The surface that this nanobody covers is mostly helical, with acidic and basic side chains set among aromatic and other nonpolar groups. It belongs to a chitin-binding type-2 domain-containing protein from Aspergillus.

The target sequence is: MPGSAQPIMGLTASPGHADATTNFQSQNDRSGGCTQPPPNNCDFYKQCLESRYHCGPSGYPIGFGQTFCEKSLVWRSKMSTSGQEWITKTMLCLQEELVPFANGSESQTCSELKQYALGTHAECYVRSGVCTLPIEDWGKILEIVGPALISAPENFKSAFETAGDCLKLYFWLLGKVFHGSTSSLD

The starting nanobody is: QLQLVESGGGLVQPGGSLRLSCEASGFRVKLYYVGWYRQAPGKQRELVAYITRDGSTNYADSVKGRFTISRDNAKNTVYLQMNSLRPEDTAIYYCAKIFEWRGEIADFYWGKGTPVTVSS

All structures and binding outcomes described here are computational estimates, and none has been measured. Residues are numbered sequentially along each chain, not by an antibody scheme. Each mutant carries a replacement in the binder and is compared with the parent, the best design up to that point.

Bearing the D107A replacement in CDR3, the binder is predicted to bind the target more strongly. The aspartate grazes target E123, whereas the alanine lightly touches target T162. Elsewhere, binder L31 gains a contact with target Q108, and the backbone of binder E104 forms a hydrogen bond to target R127. Removing a carboxylate from beside another may relieve repulsion and let the loop settle. This mutant becomes the parent.

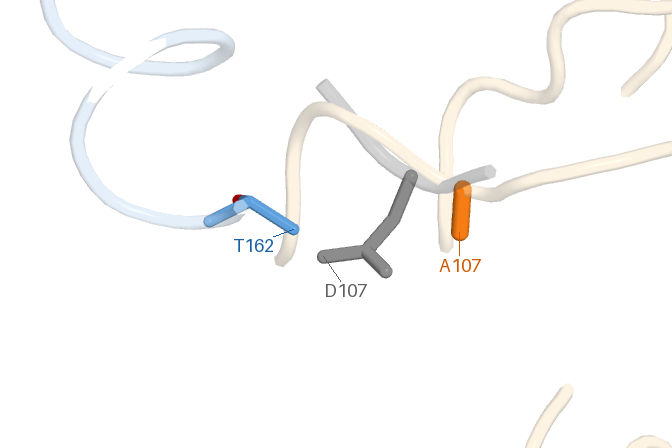
D107A is shown with target T162, with the old side chain in gray, the new one in orange and the target in blue. Each close-up shows one of several predicted models, with close polar atoms joined by dashes; the text follows the consensus of the predictions, so the two can differ.

If W101H is tested, it should come out far behind the parent, which is retained. This CDR3 tryptophan lies against target K89, L92, C93 and R127 and hydrogen-bonds to target E96. With histidine, the model finds no reliable placement for the binder. An imidazole can still donate a hydrogen bond, but it probably covers too little of this patch.

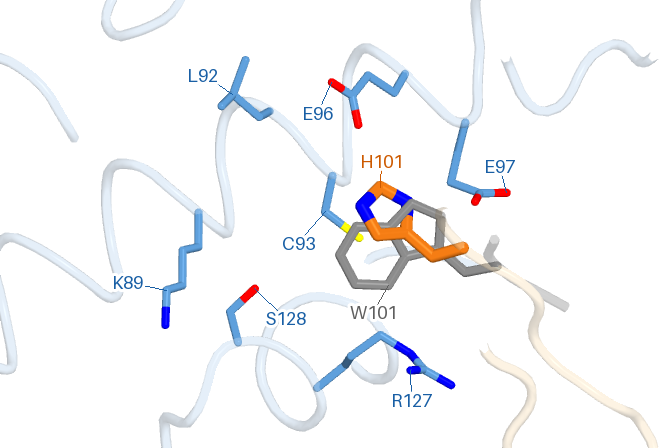
W101H is shown with target K89, L92, C93, E96, E97, R127 and S128.

From what the model says, R28T in CDR1 likely enhances binding. The arginine forms a salt bridge with target E112. Threonine instead hydrogen-bonds to target Q115 through both side chain and backbone. Binder Y32 also gains a hydrogen bond to the backbone of that glutamine, while binder G26 loses its backbone bond to the same residue. A short polar side chain may seat the loop better than a long, flexible one, even at the cost of an ion pair. R28T is carried forward.

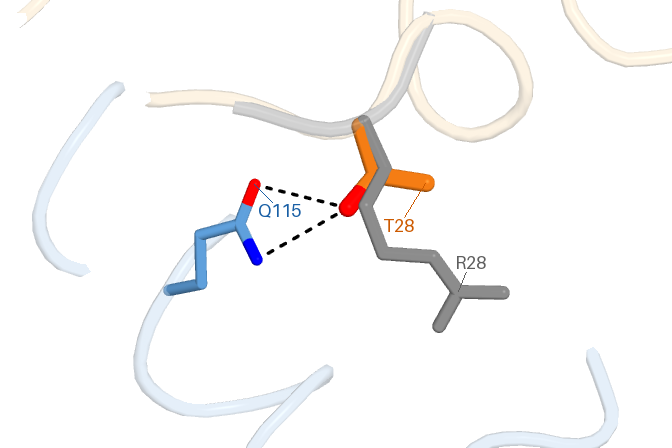
R28T is shown with target Q115, the old binder laid onto the new pose.

Relative to the parent, A107G probably binds far worse. The alanine only brushes target T162, yet the glycine mutant has no dependable binding mode. So slight a contact does not explain the loss. Glycine may give CDR3 too much backbone freedom, and alanine stays.

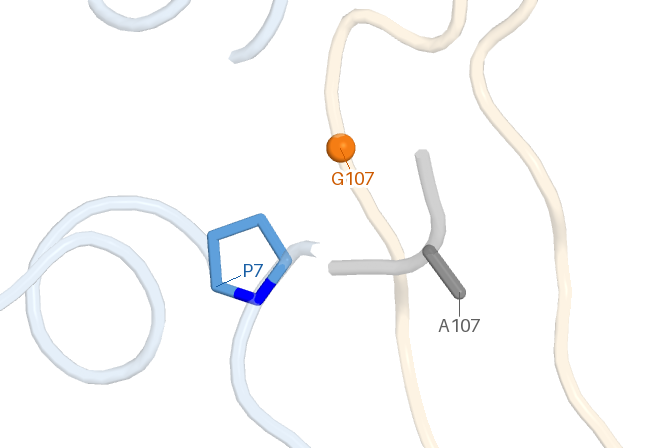
A107G is shown with target P7, the mutant laid onto the parent's pose.

The E100S mutant is likely to bind the target about as well as the parent. The CDR3 glutamate sits close to the like charge of target E97, which serine hardly reaches. Removing an apparent repulsion brings no clear benefit here, so the parent keeps its glutamate.

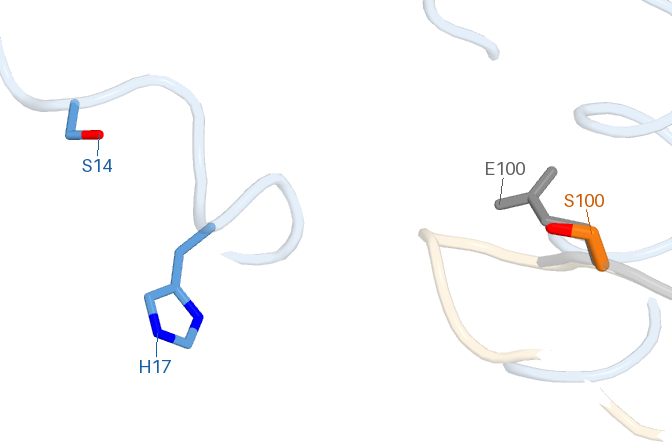
E100S is shown with target S14 and H17.

In predicted binding, the K97S mutant falls far short of the parent and is set aside. The lysine, at the base of CDR3, forms a salt bridge with target E123. With serine, the complex cannot be modelled with confidence. Serine has neither the reach nor the charge to pair with that glutamate, which suggests that this ion pair helps anchor the binder.

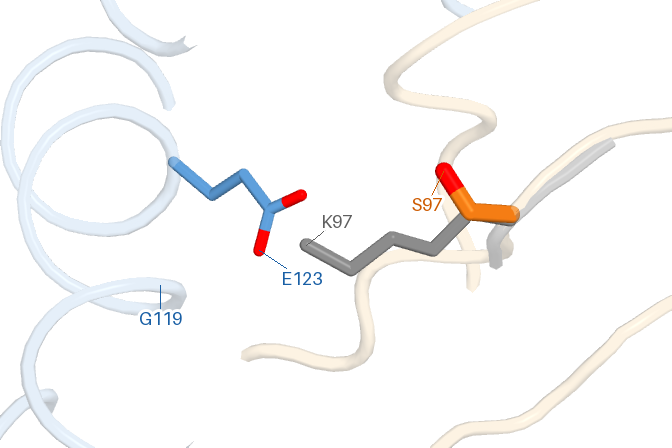
K97S is shown with target G119 and E123, the mutant laid onto the parent's pose.

Bearing E104P in CDR3, the binder is expected to bind with essentially unchanged strength. The glutamate's salt bridge with target R127 gives way to a hydrogen bond from the proline backbone to the same arginine. One interaction may compensate for the other, and the replacement is not adopted.

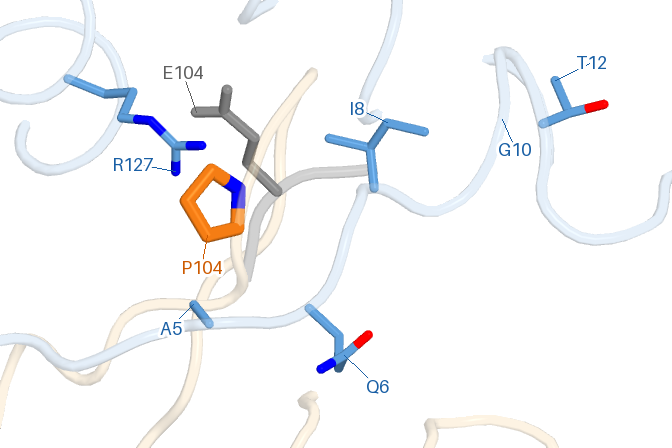
E104P is shown with target A5, Q6, I8, G10, T12 and R127.

Put to the test, W101L should trail the parent by a wide margin. In the current parent, the tryptophan rests on target K89, C93 and R127 and hydrogen-bonds to target E96. The leucine mutant finds no convincing fit and is dropped. Leucine is hydrophobic but lacks both the flat ring and the side-chain donor, so nonpolar character alone appears insufficient.

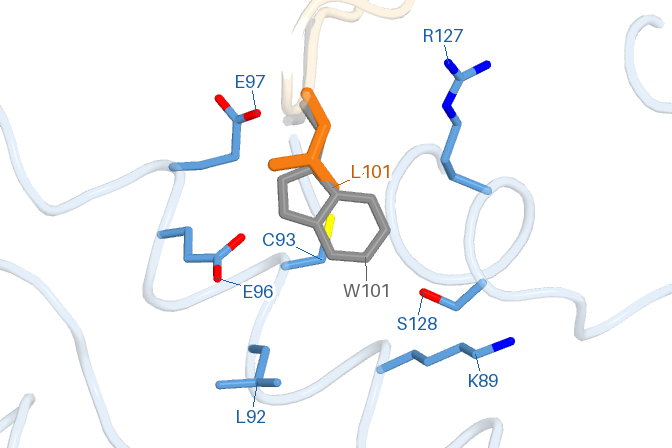
W101L is shown with target K89, L92, C93, E96, E97, R127 and S128.

According to the model, W101Q likely diminishes binding greatly. Glutamine could in principle donate a hydrogen bond to target E96 as the indole does, but the binder's position becomes uncertain. A flexible donor seems a poor substitute for one held on a broad ring, and the parent stands.

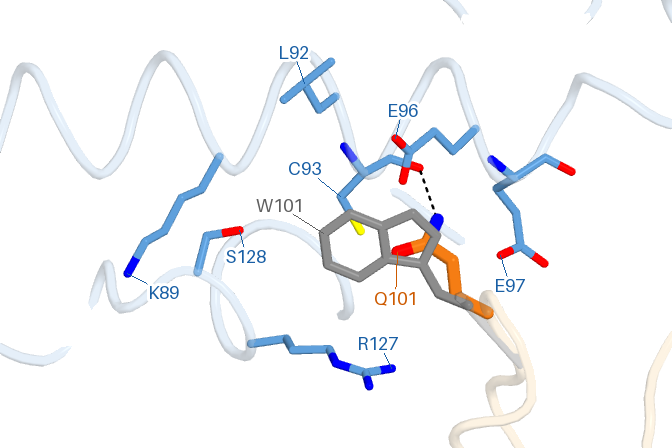
W101Q is shown with target K89, L92, C93, E96, E97, R127 and S128.

Compared with the parent, E100G probably binds much worse and is not kept. Glycine removes the like charge near target E97 and makes only marginal contact with it, and the binder shifts on the target. Since serine removes the same charge without penalty, the likelier cause is a loosened CDR3 backbone, as suspected at binder position 107.

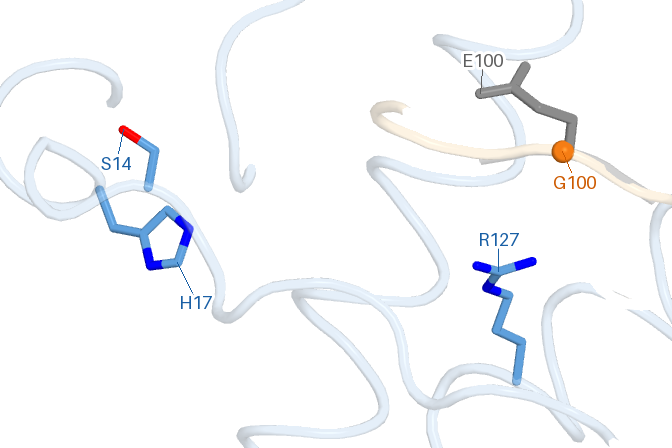
E100G is shown with target S14, H17 and R127.

The T28S mutant is likely to bind about as avidly as the parent. Serine preserves the backbone hydrogen bond to target Q115 but loses the side-chain one, and the binder moves. The backbone bond may therefore be the more important of the two. Threonine remains in place.

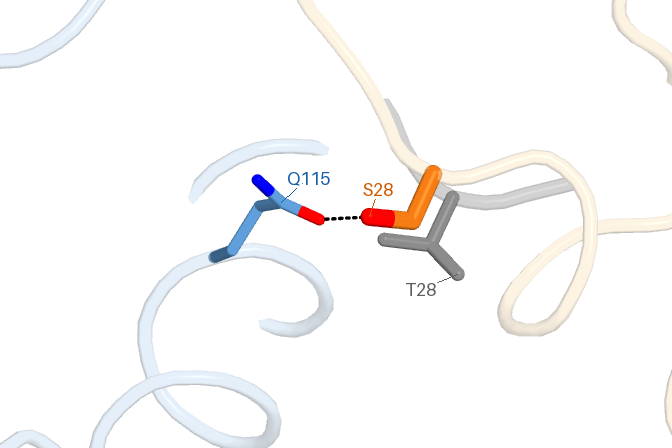
T28S is shown with target Q115.

In computed binding, the W101F mutant greatly underperforms the parent. Phenylalanine is aromatic, but it offers less surface to target K89, C93 and R127 and has no side-chain donor for target E96. No well-defined complex emerges. Taken with histidine, leucine and glutamine, this suggests that the site needs the indole's size, flatness and donor together. Tryptophan is retained.

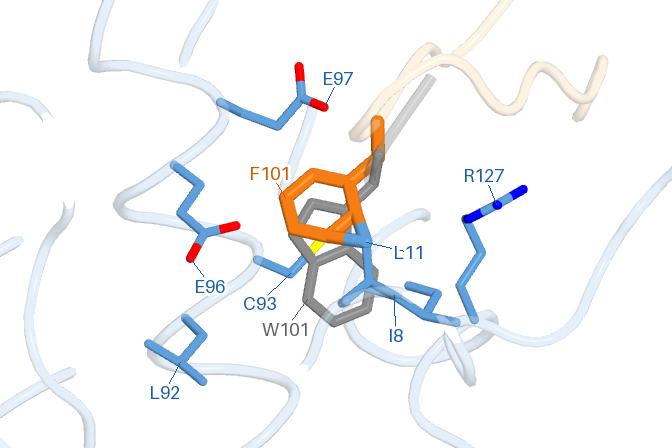
W101F is shown with target I8, L11, L92, C93, E96, E97 and R127.

Bearing R53Q in CDR2, the binder is predicted to bind far less strongly. The arginine makes a salt bridge with target E106 and a hydrogen bond to target Y116, whereas the glutamine mutant cannot be placed reliably. Shorter and uncharged, glutamine presumably cannot serve both partners. The parent is unchanged.

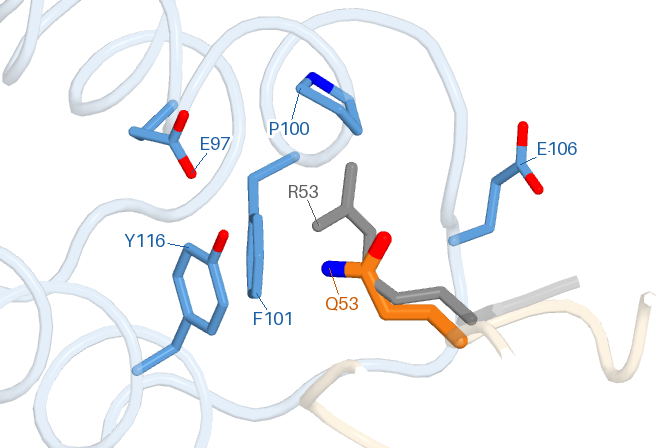
R53Q is shown with target E97, P100, F101, E106 and Y116.

If Y32F is tested, it should come out ahead of the parent. The CDR1 tyrosine hydrogen-bonds to the backbone of target Q115 and leans on target Y116. Phenylalanine gives up that bond and nestles against target Q115, Y116 and G119. The binder shifts, its K97 gaining a hydrogen bond to the backbone of target G119 and its W101 a contact with target E97. Losing the hydroxyl may let the ring fit more closely against the helix. This mutant becomes the parent.

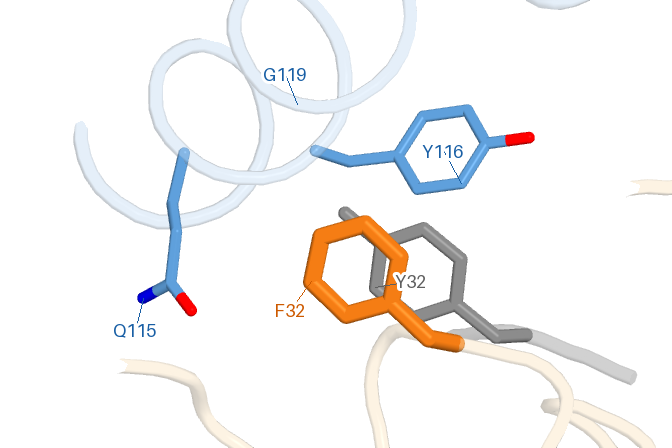
Y32F is shown with target Q115, Y116 and G119.

By the model's account, R53V likely weakens binding severely. In this parent, the arginine lies along target F101, E106 and Y116 while keeping its salt bridge and hydrogen bond. The valine mutant yields no trustworthy arrangement and is set aside. As with glutamine, the loss of length and positive charge is a plausible cause.

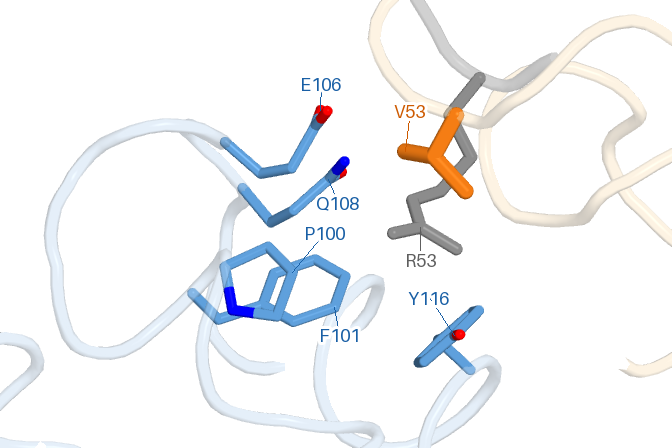
R53V is shown with target P100, F101, E106, Q108 and Y116.

The best design of the series is R28T/Y32F/D107A, which has a confidently modelled interface and is predicted to bind far better than the starting nanobody.

Its sequence is: QLQLVESGGGLVQPGGSLRLSCEASGFTVKLFYVGWYRQAPGKQRELVAYITRDGSTNYADSVKGRFTISRDNAKNTVYLQMNSLRPEDTAIYYCAKIFEWRGEIAAFYWGKGTPVTVSS

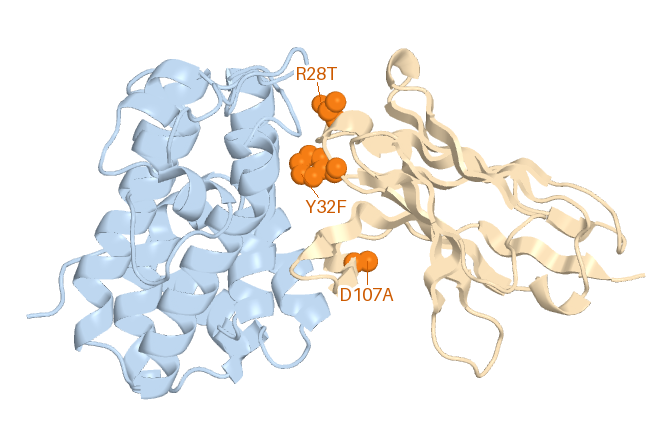
The whole final complex is shown with the target in pale blue, the binder in pale orange and the side chains that differ from the start as orange spheres.

Against this target, the predictions favor a binder anchored by W101, K97 and R53. The tryptophan covers target C93, E97 and R127 and donates a hydrogen bond to target E96, while the two long cations pair with target E123 and E106, respectively. Binder F99, F108 and Y109 add aromatic packing around target E123, and binder K30 and R102 form salt bridges with target E112 and E96, although no mutant tests these positions.

Around the anchors, the predictions favor a small hydroxyl-bearing residue at binder position 28, phenylalanine over tyrosine at 32, and alanine over aspartate at 107. They tolerate serine at 100 and proline at 104. They argue against smaller substitutes for the tryptophan, shorter neutral residues at 53 or 97, and glycine at 100 or 107, even though those two CDR3 positions make little direct contact with the target.